# Designing a Minibinder Against an AraC-Type Arabinose-Binding Domain

The target is an AraC-type arabinose-binding/dimerisation domain-containing protein from Paenibacillaceae. Proteins of the AraC family are bacterial transcription regulators.

Target sequence: MHRHDPFLASSRFLLIFLDSAPGNKNMQTYDLNNHLESAPKHIGALMGFERTKVLQLQLRAGAFVPEHDTDADVLIIVQKGTAVFDFSGKQVELTPQTLLHMLPLEKHSVRALDEDVEMVVIRIER

The site lies mostly on strands. I43, L55, L57 and V65 give it a nonpolar centre, and K41, K53 and R123 add positive charge. A loop running from P66 to T70 borders it, with H68 and the acidic D69 exposed, and R12 and I16 lie on nearby helices.

The binder is a 65-residue helical minibinder, and its fourth helix supplies most of the contacts.

Starting binder: MKEEIYEILKEALEASKGKSSAEKYAYLMEVLEENGITKEEVLEVAQEEDDDAIFFAFYFLNLNQ

Structure prediction before any mutation:
């Protein structure tokens, strides 16, 4: 009975939604911890609401994410380091002083240069 | 176990080349479901194998969920 109610899979989704759901009080904060001490690459869901999903993406120096797209607006904010985004040969450098907005279906890749980079990825479905 | 999951993921990623993002997402989710692979297991394999393609698969699945 409880074993067939597989909290195994739904618990992970539930924890993500509970962390991001406005079932709490008013405002919430989410720590942007560095995970690259224990892994060469990190992705993690931070929170989500409505049509918005917020992820962490962290890459050790030299690591990259291959070309892809998504059918949503995406905002990228860098907390530390430098990321290089490639849009079909046009390279854009992001630092902690820049904000990137990608339109739906814009193909791109991203890489860290000679130092680690920590990013927040905000996906907003139209 | 993880080696089997790794091989399944590698083959699925190869087979997904040329698909649109919507088609790739649906295909990868179908492969995970058919093989009883959780997204958490994809991440574990990506980290253990230190494989950029598997890391990308996990990122892509979370991005497009």

All structures and binding effects described here come from computation; none has been measured in the laboratory. Each design was compared with the incumbent, the best design so far.

## E40Q

E40, on the binder's helix 3, made no steady contact with the target. Introducing E40Q was predicted to leave the binder's affinity for the target unchanged, so the incumbent stayed. The model gave no reliable placement for Q40. Removing a charge that touched nothing probably cost little.

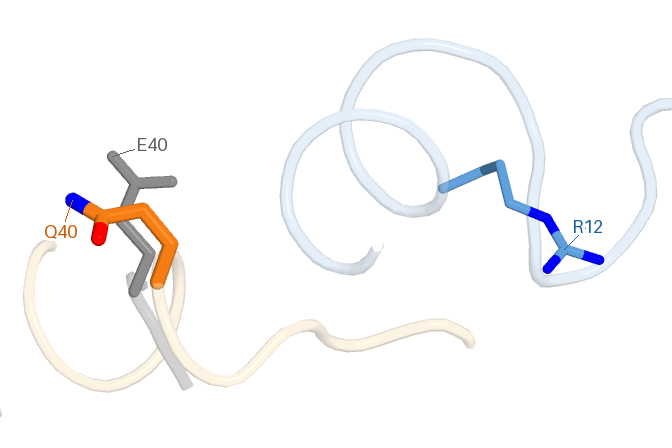
E40Q in close-up with target residue R12; the old side chain is gray, the new one orange and the target blue. Each close-up shows one of several predicted models, with close polar atoms joined by dashes; the text goes by what most predictions agree on, which may be fewer bonds.

## L63P and Q65D

Near the end of helix 4, binder L63 packed against target L55, T70 and R123, and its backbone hydrogen-bonded to R123. Q65, in the loop beyond, made a backbone hydrogen bond to K53. In the L63P/Q65D mutant, predicted target binding diminished, and the incumbent was kept. Neither new residue was placed with confidence. Proline fits poorly within a helix and offers less nonpolar surface than leucine, a possible reason, but this pair alone could not separate the two mutations.

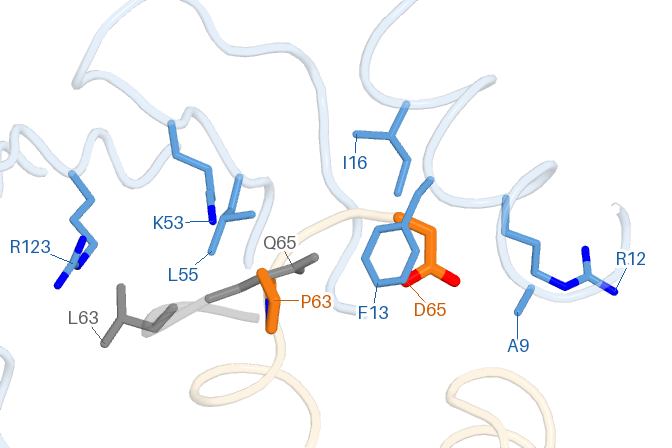
L63P and Q65D laid onto the earlier design's pose, with target residues K53, L55 and R123 among those drawn.

## S21H and F55Y

Binder S21, on helix 2, hydrogen-bonded through its side chain to D69, both to that residue's backbone and to its side chain. F55, on helix 4, lay against K41, H42 and I43. After S21H and F55Y, the binder likely bound more loosely, and the incumbent stood. The new contacts could not be modelled reliably. Histidine is bulkier than serine, and tyrosine adds a polar hydroxyl to phenylalanine's ring; either change may have hurt.

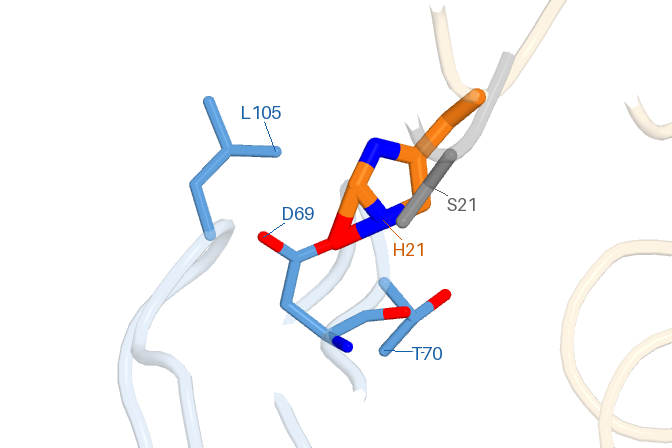
S21H in close-up, with target residues D69, T70 and L105.

## E40Y

Position 40 was tested again, this time with a large aromatic residue in place of the glutamate that touched nothing steadily. Given E40Y, the binder would likely bind the target no differently, so the incumbent remained. The modelled pose shifted, yet Y40 found no steady contact either. As with glutamine, the side chain here seems to matter little.

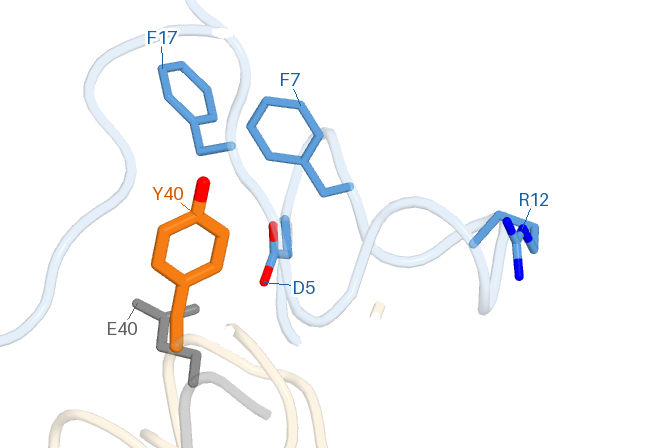
E40Y in close-up, with target residues D5, F7, R12 and F17.

## F56I

On helix 4, binder F56 packed against V65, P66 and H68, where the target's strand gives way to its loop. Introducing F56I was predicted to decrease the binder's affinity for the target, and the mutation was not kept. I56 had no dependable placement. Isoleucine is nonpolar too, but it is smaller and lacks the aromatic ring, so it probably covered this patch less well.

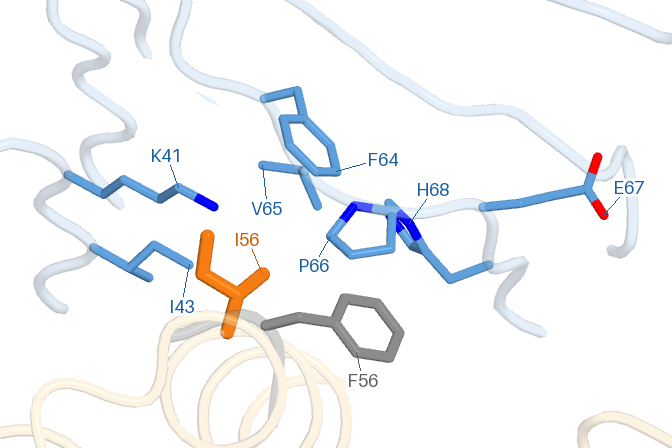
F56I in close-up, with target residues V65, P66 and H68 among those drawn.

## N64S

Binder N64, close to the end of helix 4, hydrogen-bonded to target T70. In the N64S mutant, predicted target binding diminished, and the incumbent held. The model did not settle on a position for S64. Serine can also hydrogen-bond, but its side chain is shorter and may not have reached as well.

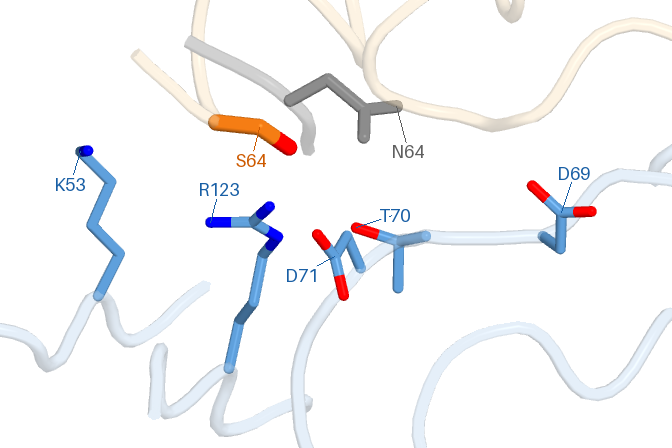
N64S in close-up, with target residues K53, D69, T70, D71 and R123.

## Q65D

This design made the loop mutation by itself, at the residue whose backbone hydrogen-bonded to K53. After Q65D, the binder likely bound as before, and the incumbent was retained. The backbone hydrogen bond to K53 persisted, as might be expected of a contact that does not use the side chain. Since Q65D alone did no predicted harm, L63P becomes the likelier source of the earlier pair's loss.

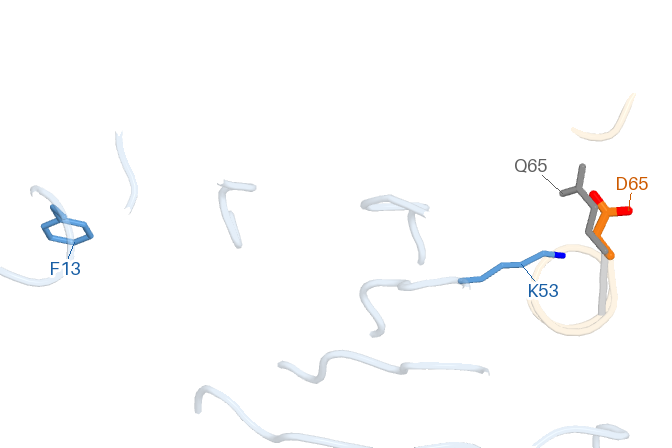
Q65D in close-up, with target residues F13 and K53.

## Q47N

Binder Q47, on helix 3, had no steady contact with the target. Given Q47N, the binder would likely bind the target no differently, so the incumbent stayed in place. N47 now packed on P40, while S21 lost its packing on D69 and its hydrogen bond to that residue's backbone. The gain and the losses may have offset each other.

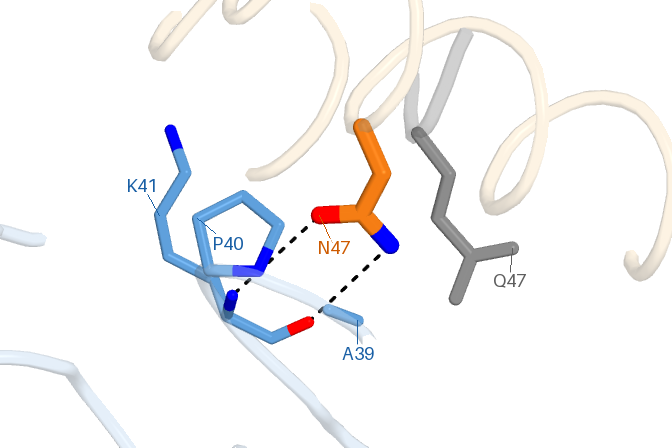
Q47N in close-up, with target residues A39, P40 and K41.

## N62L

Binder N62, on helix 4, only grazed target K53 and L55. Introducing N62L was predicted to increase the binder's affinity for the target, and this design became the incumbent. The pose shifted: L62 packed on I43 and G44, and binder Y59 gained a hydrogen bond to H68. A nonpolar leucine probably suits this greasy strand surface better than a polar asparagine.

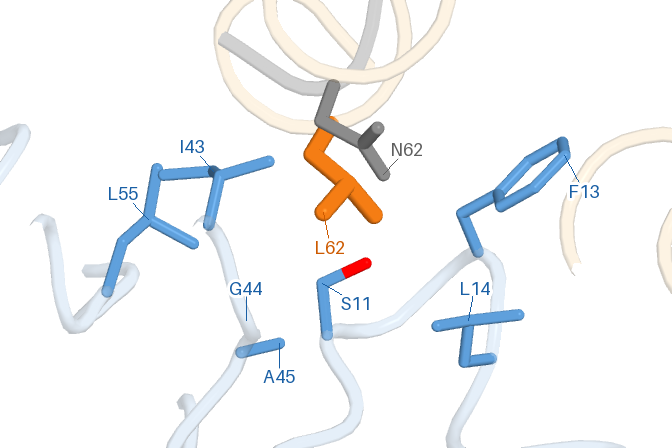
N62L in close-up, with target residues I43, G44 and L55 among those drawn.

## L43Y and A57M

Neither binder L43, on helix 3, nor A57, on helix 4, touched the target steadily. In the L43Y/A57M mutant, predicted target binding diminished, and the N62L design remained the incumbent. Y43 formed a hydrogen bond to H42, but M57 gained nothing steady, the pose shifted, and Y59 lost its hydrogen bond to H68. The contacts do not show which mutation was at fault.

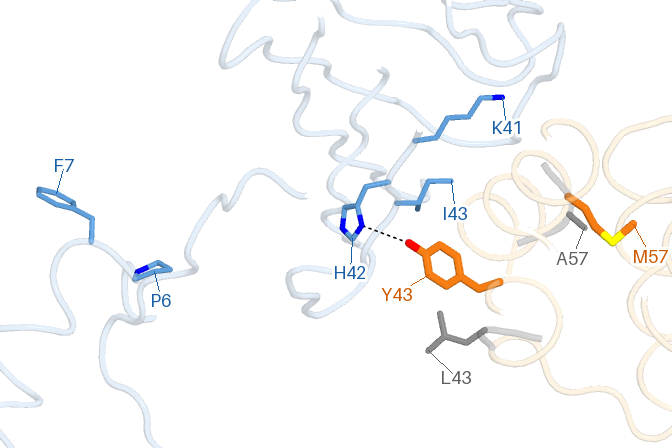
L43Y and A57M in close-up, with target residues P6, F7, K41, H42 and I43.

## L63A

This design changed L63 alone, the leucine packed on L55, T70 and R123 with a backbone hydrogen bond to R123. After L63A, the binder likely bound much more loosely, and the incumbent stood. A63 had no reliable placement. Alanine keeps only a small part of leucine's nonpolar surface, so lost packing is the likely cause.

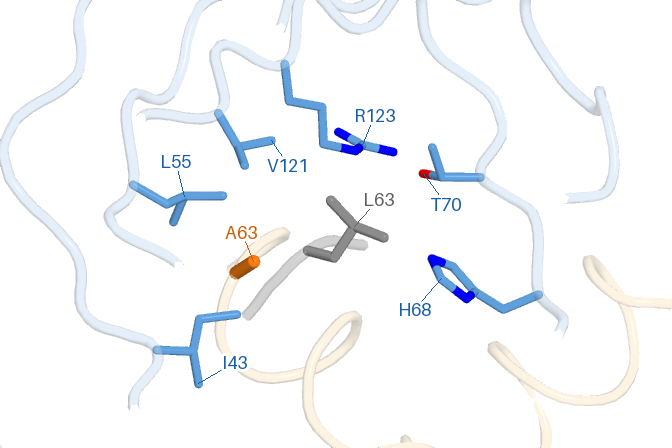
L63A in close-up, with target residues L55, T70 and R123 among those drawn.

## K39I

Binder K39, on helix 3, lay against target F13. Given K39I, the binder would likely bind the target better, and it became the new incumbent. Yet I39 made no steady contact, and the packing on F13 was gone. The pose shifted, but the listed contacts do not explain the gain.

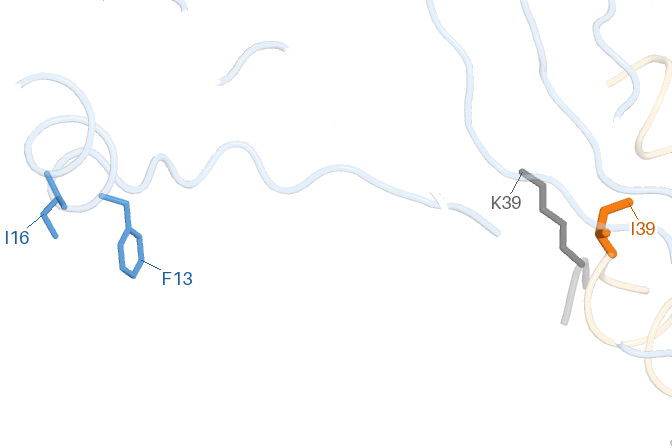
K39I in close-up, with target residues F13 and I16.

## A22R and F58A

Binder A22, on helix 2, made no steady contact, while F58, on helix 4, packed on I43. Introducing A22R and F58A was predicted to increase the binder's affinity for the target, and the pair was carried forward. R22 formed salt bridges with D71 and E125, a natural match of opposite charges. A58 merely brushed I43, F55 added packing on L57, and Y59 lost its hydrogen bond to H68. The credit belongs to the pair, since neither mutation was tested alone.

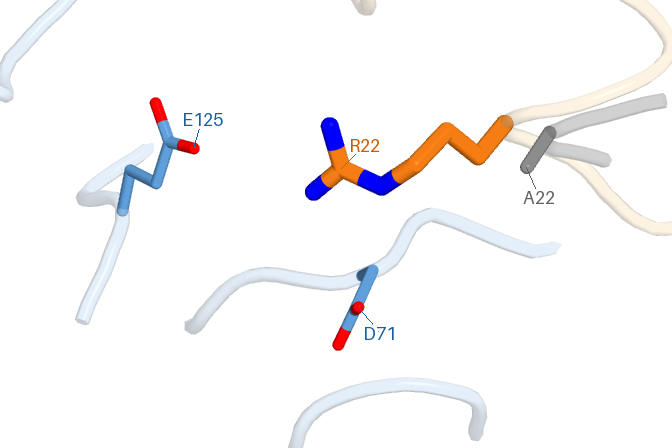
A22R in close-up, with target residues D71 and E125.

## N64Y

In the incumbent, binder N64 hydrogen-bonded to both T70 and R123. In the N64Y mutant, predicted target binding diminished greatly, and the mutation was dropped. Y64 packed on T70 and D71 and its side chain hydrogen-bonded to the backbone of D71, but asparagine's polar contacts were lost. Tyrosine's much greater bulk was probably hard to accommodate here.

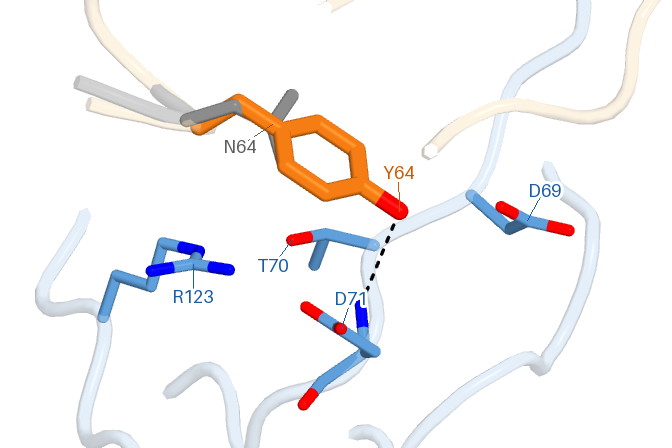
N64Y in close-up, with target residues D69, T70, D71 and R123.

## Q65E

The loop residue Q65 still held K53 through a backbone hydrogen bond. After Q65E, the binder likely bound as before, and the incumbent was unchanged. E65 made the same backbone contact. As with aspartate, the added negative charge brought no predicted benefit, even beside a lysine.

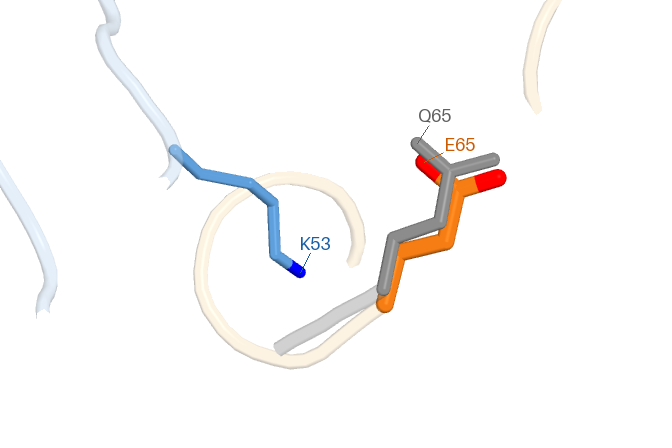
Q65E in close-up, with target residue K53.

## F60L

Binder F60, on helix 4, only skimmed target D69. Given F60L, the binder would likely bind the target better, and it became the incumbent. L60 itself just grazed H68, but the pose shifted around it. S21 packed on H68 and lost its hydrogen bond to the D69 side chain; R22 exchanged D71 and E125 for a salt bridge with D69; Y59 regained its hydrogen bond to H68. The benefit may come from this rearrangement rather than from L60's own contact.

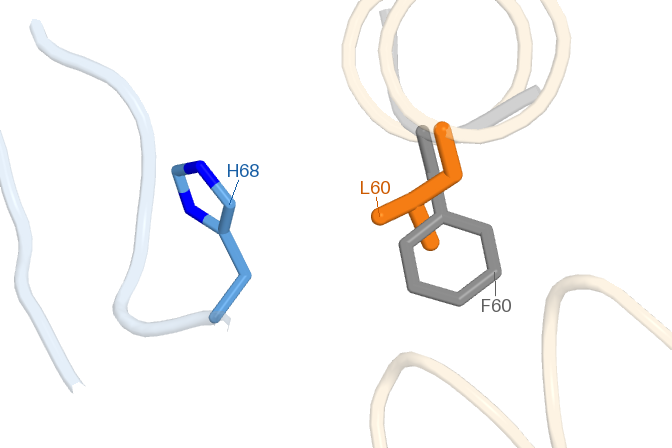
F60L with the old binder laid onto the new pose, showing target residue H68.

## N64Y in the F60L Background

The same tyrosine was tried on the new incumbent, where N64 hydrogen-bonded to T70. Introducing N64Y was predicted to decrease the binder's affinity for the target greatly, so the incumbent stayed. Y64 packed on D71 and R123 and hydrogen-bonded to the backbone of D71. S21 regained contacts with D69, but R22 lost its salt bridge there and Y59 its packing on L57. Bulk again seems the likeliest problem.

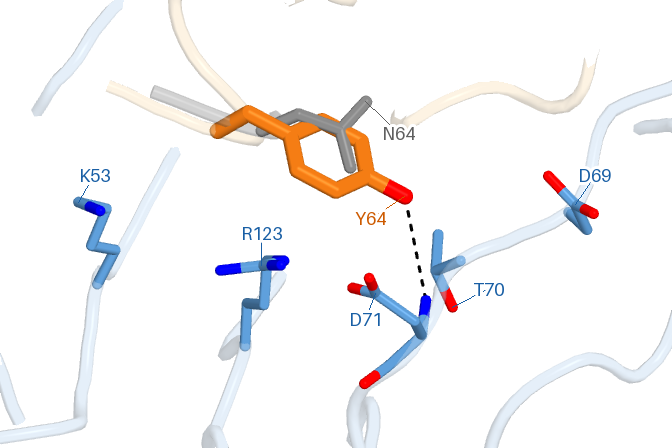
N64Y in close-up on the later background, with target residues K53, D69, T70, D71 and R123.

## D52P

Binder D52, on helix 4, formed a salt bridge with target K41. In the D52P mutant, predicted target binding diminished, and the incumbent was kept. P52 scarcely met K41. Proline carries no charge, so it could not replace the salt bridge.

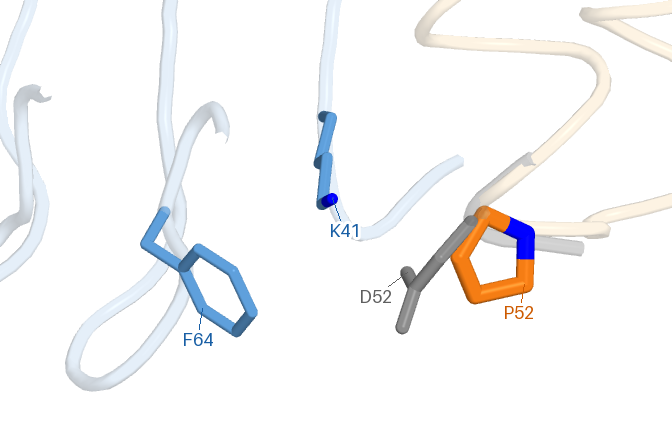
D52P in close-up, with target residues K41 and F64.

## The Resulting Design

The best design overall was the F60L incumbent, which carried N62L, K39I, A22R, F58A and F60L. It was predicted to bind far better than the starting binder.

Final binder: MKEEIYEILKEALEASKGKSSREKYAYLMEVLEENGITIEEVLEVAQEEDDDAIFFAAYLLLLNQ

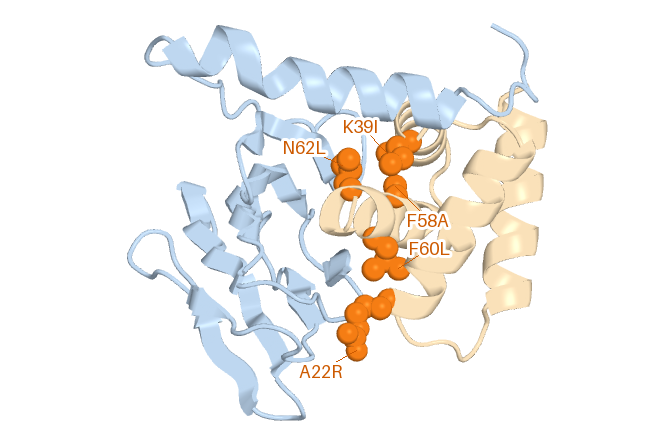
The whole final complex, target pale blue and binder pale orange, with side chains that differ from the start as orange spheres.

## What This Target Wants From a Binder

The predictions favor a helix that lays nonpolar side chains over the strands and meets the charged rim with polar ones. Position 63 wants a full-sized leucine against L55, T70 and R123; alanine was predicted to cost a great deal, and proline probably hurt too. Position 56 favors phenylalanine over isoleucine beside V65, P66 and H68, and position 62 favors leucine over asparagine near I43 and G44.

Among polar positions, 52 wants an acid for K41, and 64 wants asparagine for T70: serine was predicted to be worse, and tyrosine far worse in both backgrounds. Arginine at 22 can reach acidic residues, but its benefit was never separated from that of F58A. Keeping S21 and F55 is prudent, though they were only changed together. The gains from K39I and F60L are less easily explained by contacts.

At 65 the backbone does the work, so aspartate and glutamate were tolerated, and positions 40 and 47 also accepted the changes tried. The predictions advise against proline in the contact helix, bulk at 64 and lost nonpolar surface at 56 or 63.